The target is a response regulatory domain-containing protein from Undibacterium. Its binding site is a mostly helical surface, with a hydrophobic middle and charged edges.

Target sequence: MLNSFELTHVNIIGSDEYERAVLGLVLGARAYRVRSFSSLDEFTLPRREAGDTCALLALSWRDLDYGMTLQRIRQISLYMPVLLLSDQVYYHRLAAALESDHVSVLIRPVQKDALLRSIQRTIHAWLESEIA

Starting 80-residue minibinder: MSEEEIRKKLRYMLKKLDEMDPDSVEETADEFLDILADMKGRLFRVLREFAKLLKKYKKNPERVAYAKENIRSEIEDYLS

The two are predicted to dock like this:
């Protein structure tokens, strides 16, 4: 449902159905418009959406070890801000490898309030970068 | 249902979450679904879905704990 302001869309991408379900419920409680994908291969860049968008990547370590995964994440970050959920063991490596203003890395388990603040912050930063 | 009735039932649900053990997860989830059935609004739809997740994953302690914490957090936010 649209109003005088555009809705924010969150694309959840991840192989764990349970994790996607929980994340979707947390976001749905705040009226985010959620789309859910079980893999990066299933994710397609949206043709056109009213309002802001971001990608919430809840990838497994196996996905992150696949050689094309980082390149795909960087590709997505050209079109929308990306929030990547990582286990603590991989955090520093991922943060260094994905050095970008538009890819943020959070450590699992992600607390509800931290997730919500991070989404708002990364979308805000994206919008400020596009003003110029 | 009045706002006061809703808040009373939500406080009861918090108590039941604290009392829940591995053998009572399904019973607790079913009770939550009954309580929430008459509550209208986005939050209460979400809480019903969390209760369904509790039931679906009742034998997985880590997933039960995760759903439980989210239910607690949403109820506490409403009551604050």
């Amino acid at each position: 449902m649209l109003n005088s302001f555009e809705l924010t869309h969150v694309n959840i991408i991840g192989s764990d159905e349970y994790e996607r379900a929980v994340l979707g419920l947390v976001l749905g409680a705040r009226a985010y418009r959620v789309r859910s994908f079980s893999s990066l291969d299933e994710f397609t860049l949206p043709r056109r959406e009213a309002g802001d968008t971001c990608a919430l990547l809840a990838l497994s370590w196996r996905d992150l070890d696949y050689g094309m995964t980082l390149q795909r994440i960087r590709q997505i970050s050209l079109y929308m801000p990306v929030l990547l959920l990582s286990d603590q063991v991989y955090y520093h490596r991922l943060a260094a490898a994905l050095e970008s203003d538009h890819v943020s890395v959070l450590i699992r388990p992600v607390q509800k309030d931290a997730l919500l603040r991070s989404i708002q912050r990364t979308i805000h930063a994206w919008l400020e970068s596009e003003i110029a | 249902m009045s706002e006061e009735e809703i808040r009373k039932k939500l406080r009861y649900m918090l108590k039941k979450l604290d009392e829940m053990d591995p053998d009572s997860v399904e019973e607790t989830a079913d009770e939550f679904l009954d309580i929430l059935a008459d509550m209208k609004g986005r939050l209460f739809r979400v809480l019903r879905e969390f209760a369904k997740l509790l039931k679906k994953y009742k034998k997985n302690p880590e997933r039960v704990a995760y759903a439980k914490e989210n239910i607690r957090s949403e109820i506490e936010d409403y009551l604050s």

The site includes target Tyr18, Val22, Leu25, Val26 and Ala29, bordered by acidic Asp16 and Glu17 and basic Arg30 and Lys112. Structures and the effects of substitutions are all computed, not measured. Each candidate alters the template, meaning the best binder so far, and is compared with it.

## Candidate 1

Does p.Ser24Thr/p.Leu33Glu/p.Phe50Leu favour binding? Binder Ser24, in a loop, and Leu33, in helix 2, have no steady target contact, while Phe50, in helix 3, rests against target Leu25.

It is predicted to disfavour binding, and no reliable pose emerges. Shrinking Phe50 may loosen the packing, or a charge at 33 may unsettle the fold.

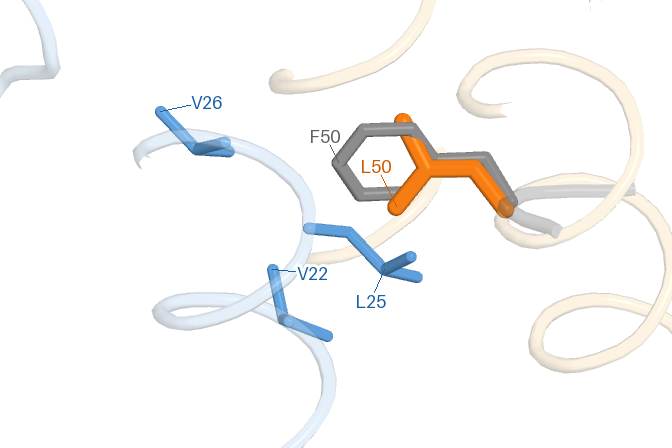
Substitution p.Phe50Leu beside target Val22, Leu25 and Val26, with the old side chain gray, the new orange and the target blue. In every panel, a dashed line is a polar contact in that particular model; the discussion ignores those that don't recur across predictions.

## Candidate 2

Does p.Glu49Tyr/p.Phe50Tyr/p.Arg63Tyr reduce affinity? Binder Glu49 and Phe50 lie against target Leu25. Arg63, in helix 4, forms a salt bridge with target Asp16, and both packs against Tyr18 and makes a backbone hydrogen bond to it.

Yes, predicted affinity falls sharply, leaving the binder's placement uncertain. Losing the salt bridge or crowding Leu25 could be responsible.

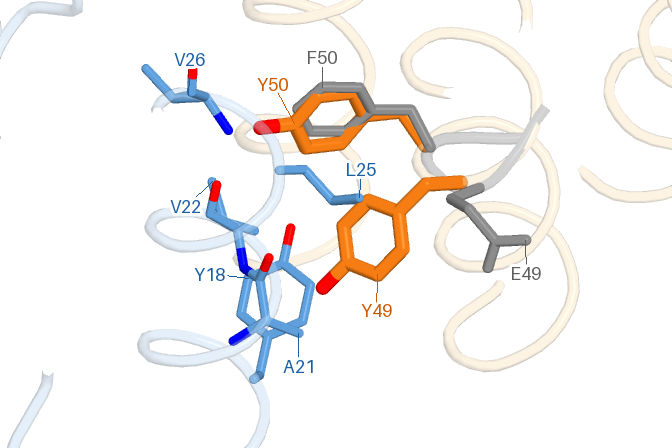
Substitutions p.Glu49Tyr/p.Phe50Tyr, overlaid on the template's pose, near target Tyr18, Val22 and Leu25.

## Candidate 3

Does p.Tyr57Phe raise binding? Binder Tyr57, in helix 3, leans on target Tyr18.

It doesn't; predicted binding drops steeply, with no dependable pose. Only a hydroxyl is removed, so that group may matter, though the template's contacts don't explain why.

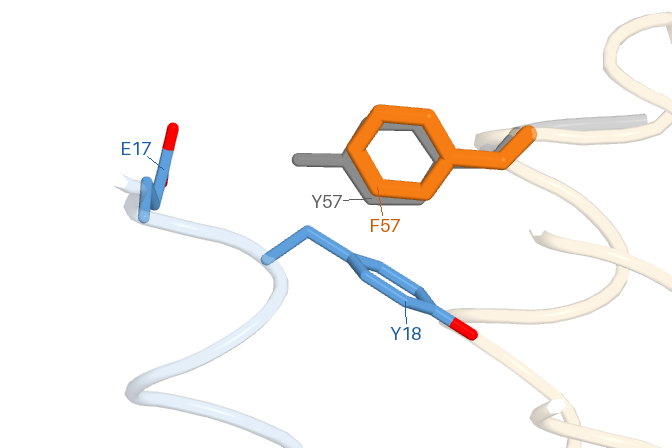
Substitution p.Tyr57Phe beside target Glu17 and Tyr18.

## Candidate 4

What does p.Asn70Leu do to the strength of the complex? Binder Asn70, in helix 4, only grazes target Val22 and Val26.

It strengthens the modelled complex greatly and becomes the template. Leu70 packs against those valines, probably because a hydrocarbon side chain suits them better than an amide, which is costly to strip of water. Binder Lys56 also gains a salt bridge with target Glu17, and Leu53 reaches Val22, while Tyr66 shifts from Tyr18 to Pro109.

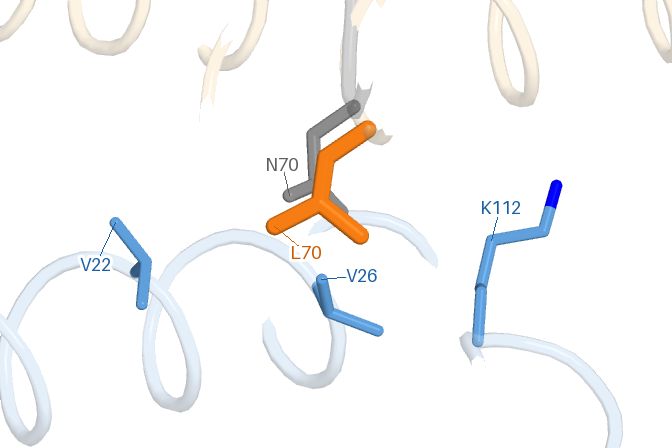
Substitution p.Asn70Leu among target Val22, Val26 and Lys112.

## Candidate 5

How does p.Glu69Leu/p.Ser73Arg affect complex formation? In binder helix 4, Glu69 has no lasting target contact, while Ser73 hydrogen-bonds to and nestles against target Lys112.

Complex formation is predicted to be strongly disfavoured, and the pose is unresolved. Arginine's bulk and positive charge plausibly sit badly beside Lys112, though the substitution at 69 may contribute.

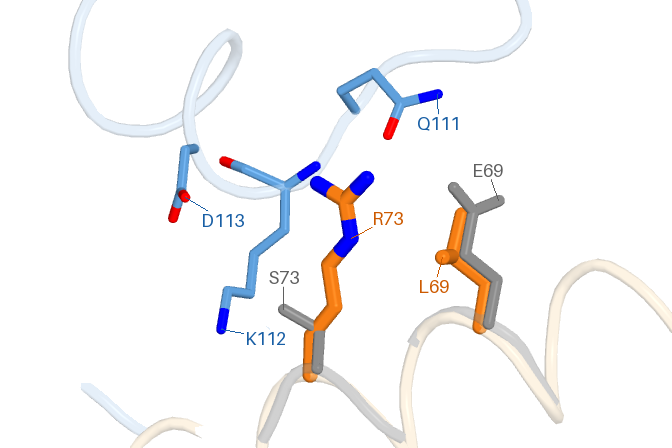
Substitutions p.Glu69Leu/p.Ser73Arg, overlaid on the template's pose, near target Gln111, Lys112 and Asp113.

## Candidate 6

Does the p.Glu49Gly/p.Phe50Tyr variant gain or lose affinity? Binder Glu49 touches target Leu25, and Phe50 contacts Val22 and Leu25.

It gains predicted affinity and becomes the template. Gly49 hardly reaches Leu25, while Tyr50 keeps that packing and hydrogen-bonds to the backbone of target Val26. Binder Tyr66 returns from Pro109 to Tyr18, Leu70 leaves Val22, and Ala67 loses a backbone hydrogen bond to Tyr18. Since Tyr50 also appears in candidate 2, its benefit may depend on its neighbours, or removing glutamate from a greasy surface may be what helps.

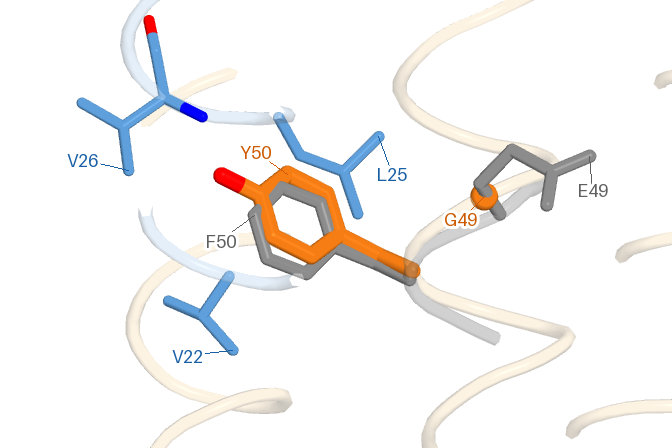
Substitutions p.Glu49Gly/p.Phe50Tyr beside target Val22, Leu25 and Val26.

## Candidate 7

Does p.Arg42Ile/p.Leu53Val/p.Ala67Thr favour binding? In binder helix 3, Arg42 lies across target Gly28, Ala29 and Ala31, and Leu53 covers Ala21, Val22 and Leu25. Ala67, in helix 4, just brushes Tyr18.

It is predicted to favour binding, and all three substitutions enter the template. Ile42 packs against Ala29, Val53 meets Tyr18, and Thr67 hydrogen-bonds to Tyr18. Binder Leu70 regains Val22, and Ser73 engages Lys112 more fully. The compact branched side chains may let the helices settle better, but none can be credited alone.

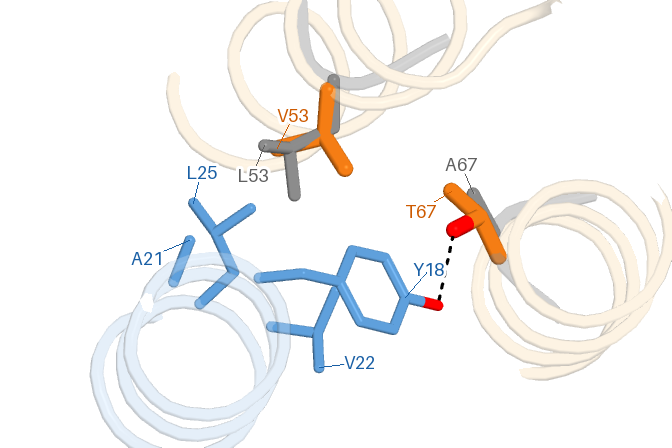
Substitutions p.Leu53Val/p.Ala67Thr near target Tyr18, Ala21, Val22 and Leu25.

## Candidate 8

Does p.Lys56Glu/p.Tyr57Phe/p.Arg63His reduce affinity? Binder Lys56 pairs with target Glu17, and Arg63 with Asp16. Tyr57 and Arg63 also pack against and hydrogen-bond with Tyr18.

Yes, computed affinity decreases. Glu56 faces the like charge of Glu17, Phe57 packs against Glu17 and Tyr18 without a hydrogen bond, and His63 keeps Tyr18 but loses Asp16. This acidic edge probably prefers positive partners.

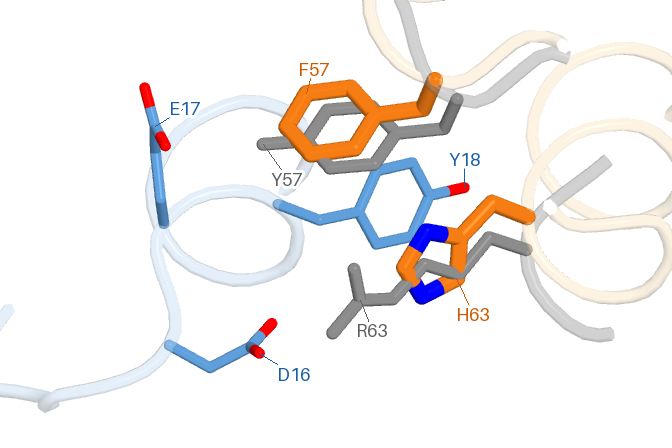
Substitutions p.Tyr57Phe/p.Arg63His beside target Asp16, Glu17 and Tyr18.

## Candidate 9

Does p.Val53Ala/p.Lys56His/p.Asp77Ser raise binding? Binder Val53 touches target Tyr18, and Lys56 pairs with Glu17. Asp77, in helix 4, bridges to Arg30 and Lys112, though it sits near the like-charged Asp113.

It doesn't; predicted binding is much lower, with no convincing pose. Thinner packing and lost charge pairing at both edges could each contribute.

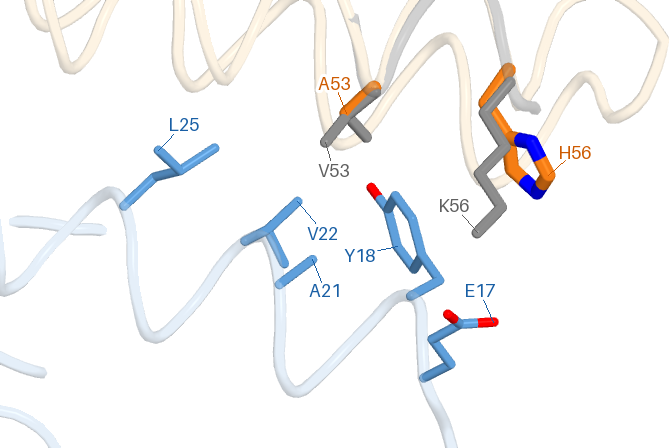
Substitutions p.Val53Ala/p.Lys56His, overlaid on the template's pose, near target Glu17, Tyr18 and Ala21.

## Candidate 10

What does p.Gly49Met/p.Glu74Val do to the strength of the complex? Binder Gly49 skims target Leu25, while Glu74, in helix 4, forms salt bridges with Arg30 and Lys112.

It weakens the modelled complex severely, and the docking becomes uncertain. Valine cannot balance those positive charges, and methionine may crowd Leu25.

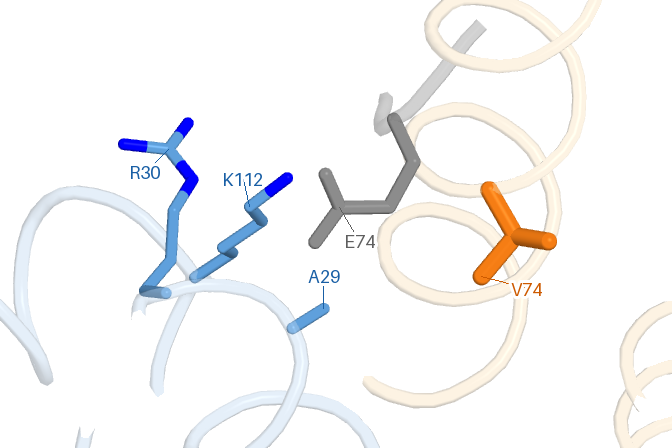
Substitution p.Glu74Val near target Ala29, Arg30 and Lys112.

## Candidate 11

How does p.Tyr66Asp/p.Leu70Glu/p.Glu74Arg affect complex formation? Binder Tyr66, in helix 4, packs against target Tyr18 and Val22 and hydrogen-bonds to the Val110 backbone. Leu70 covers Val22 and Val26, and Glu74 pairs with Arg30 and Lys112.

Complex formation is predicted to be heavily disfavoured, without a trustworthy pose. Acids facing the hydrophobic middle and arginine facing the basic edge are all likely mismatches.

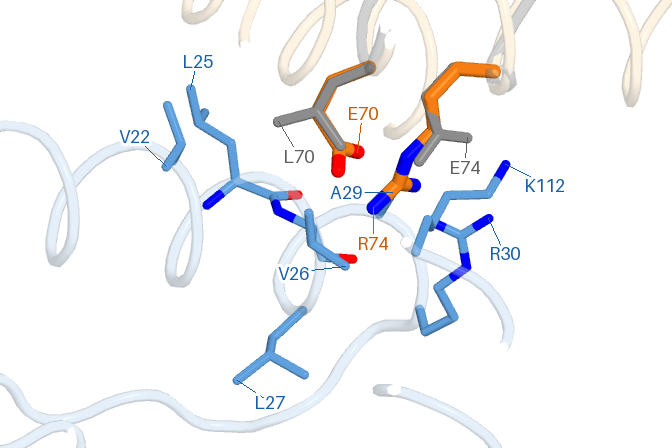
Substitutions p.Leu70Glu/p.Glu74Arg, overlaid on the template's pose, near target Val22, Val26, Arg30 and Lys112.

## Candidate 12

Does the p.Tyr50Trp/p.Glu74Leu variant gain or lose affinity? Binder Tyr50 rests on target Leu25 and hydrogen-bonds to the Val26 backbone, while Glu74 bridges to Arg30 and Lys112.

It loses much of its predicted affinity, and no clear pose remains. Tryptophan is bulkier and lacks the hydroxyl, and leucine offers no charge; either could explain the loss.

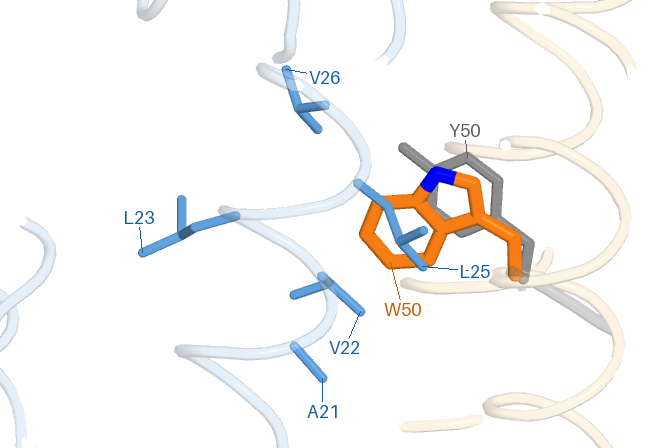
Substitution p.Tyr50Trp, overlaid on the template's pose, near target Val22, Leu25 and Val26.

## Candidate 13

Does p.Ser73Phe favour binding? Binder Ser73 sits against target Lys112 and hydrogen-bonds to it.

It is predicted to disfavour binding. Phe73 still packs against Lys112, but the hydrogen bonding goes. Although binder Tyr57 gains a hydrogen bond to target Glu17, Asp77 loses its salt bridges and Leu70 leaves Val22. A large side chain here seems to disturb the neighbouring contacts.

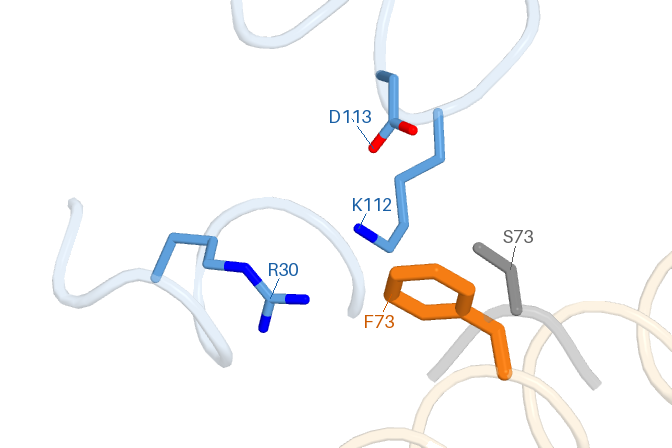
Substitution p.Ser73Phe beside target Arg30, Lys112 and Asp113.

## Candidate 14

Does p.Ile42Val/p.Tyr57Ser/p.Glu74Leu reduce affinity? Binder Ile42 contacts target Ala29, Tyr57 packs against Tyr18 and hydrogen-bonds to its backbone, and Glu74 pairs with Arg30 and Lys112.

Yes, expected affinity decreases greatly. Val42 only grazes Gly28, Ser57 scarcely reaches Tyr18, and Leu74 holds no steady contact. Binder Tyr50, Tyr66 and Leu70 also lose contacts, suggesting that the whole interface loosens.

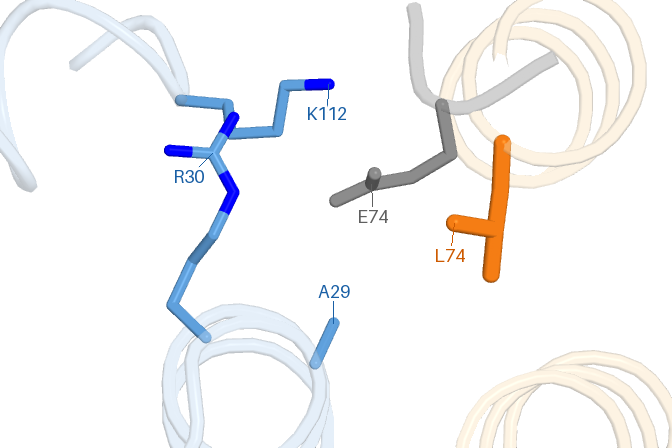
Substitution p.Glu74Leu near target Ala29, Arg30 and Lys112.

## Candidate 15

Does p.Tyr57Leu/p.Arg63Val/p.Glu74Gly raise binding? Binder Tyr57 and Arg63 hold target Tyr18, Arg63 also pairs with Asp16, and Glu74 pairs with Arg30 and Lys112.

It doesn't; computed binding falls a long way, and the binder finds no settled position. Polar anchors at both edges are removed, and glycine may also destabilise helix 4.

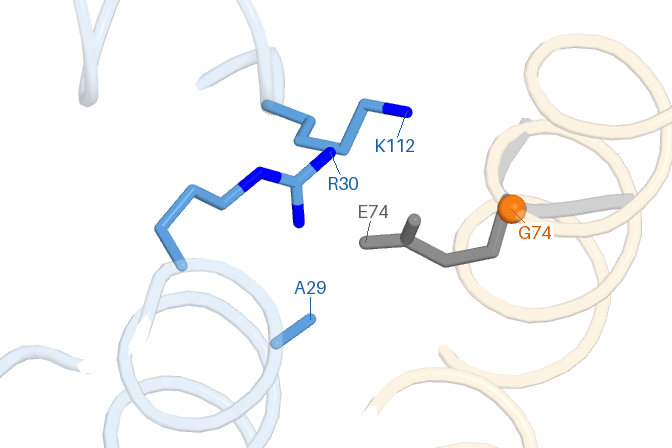
Substitution p.Glu74Gly, overlaid on the template's pose, near target Ala29, Arg30 and Lys112.

## Candidate 16

What does p.Lys56Arg/p.Arg63Ile/p.Ser73Trp do to the strength of the complex? Binder Lys56 pairs with target Glu17, Arg63 engages Asp16 and Tyr18, and Ser73 hydrogen-bonds to Lys112.

It weakens the predicted complex drastically, leaving no credible pose. Arg56 preserves the charge, so the lost salt bridge at 63 and the bulk at 73 are likelier causes.

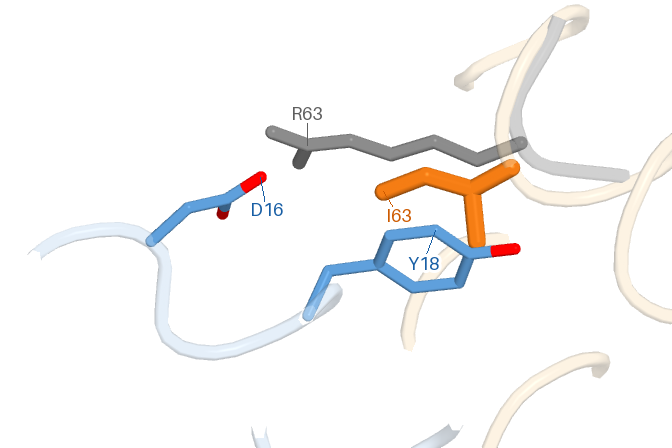
Substitution p.Arg63Ile, overlaid on the template's pose, beside target Asp16 and Tyr18.

## What the target wants

The best design is candidate 7, carrying p.Arg42Ile/p.Glu49Gly/p.Phe50Tyr/p.Leu53Val/p.Ala67Thr/p.Asn70Leu. Its interface is confidently modelled, and its predicted binding is far better than the starting binder's.

Final sequence: MSEEEIRKKLRYMLKKLDEMDPDSVEETADEFLDILADMKGILFRVLRGYAKVLKKYKKNPERVAYTKELIRSEIEDYLS

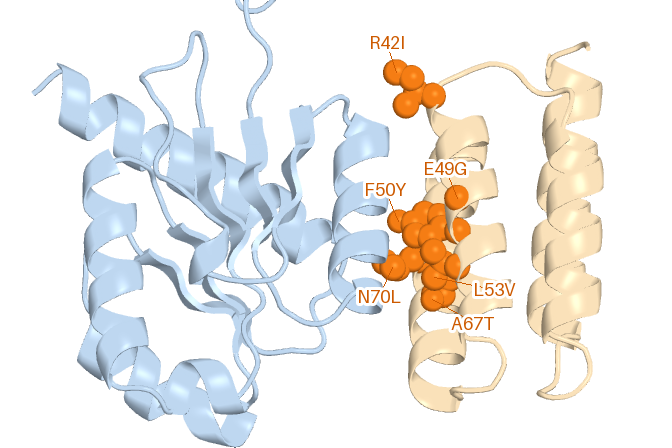
The final complex, with the target pale blue, the binder pale orange and side chains that differ from the start as orange spheres.

The predictions favour hydrophobic packing across the middle of the site. Leucine at binder position 70, against target Val22 and Val26, is the only gain traced to a single substitution. Binder Ile42, Val46 and Tyr50 cover target Ala29 and Leu25, with Tyr50 also bonding to the Val26 backbone, while Val53, Tyr57, Tyr66 and Thr67 surround target Tyr18.

At the edges, they favour complementary charges: binder Lys56 and Arg63 for target Glu17 and Asp16, and binder Glu74 and Asp77 for target Arg30 and Lys112, with a small hydrogen-bonding serine at 73. They argue against bulk at 73, removing the Tyr57 hydroxyl, and placing acids against the hydrophobic middle. Every candidate that replaces Arg63 or Glu74 is also predicted to bind worse, although neither is ever changed alone.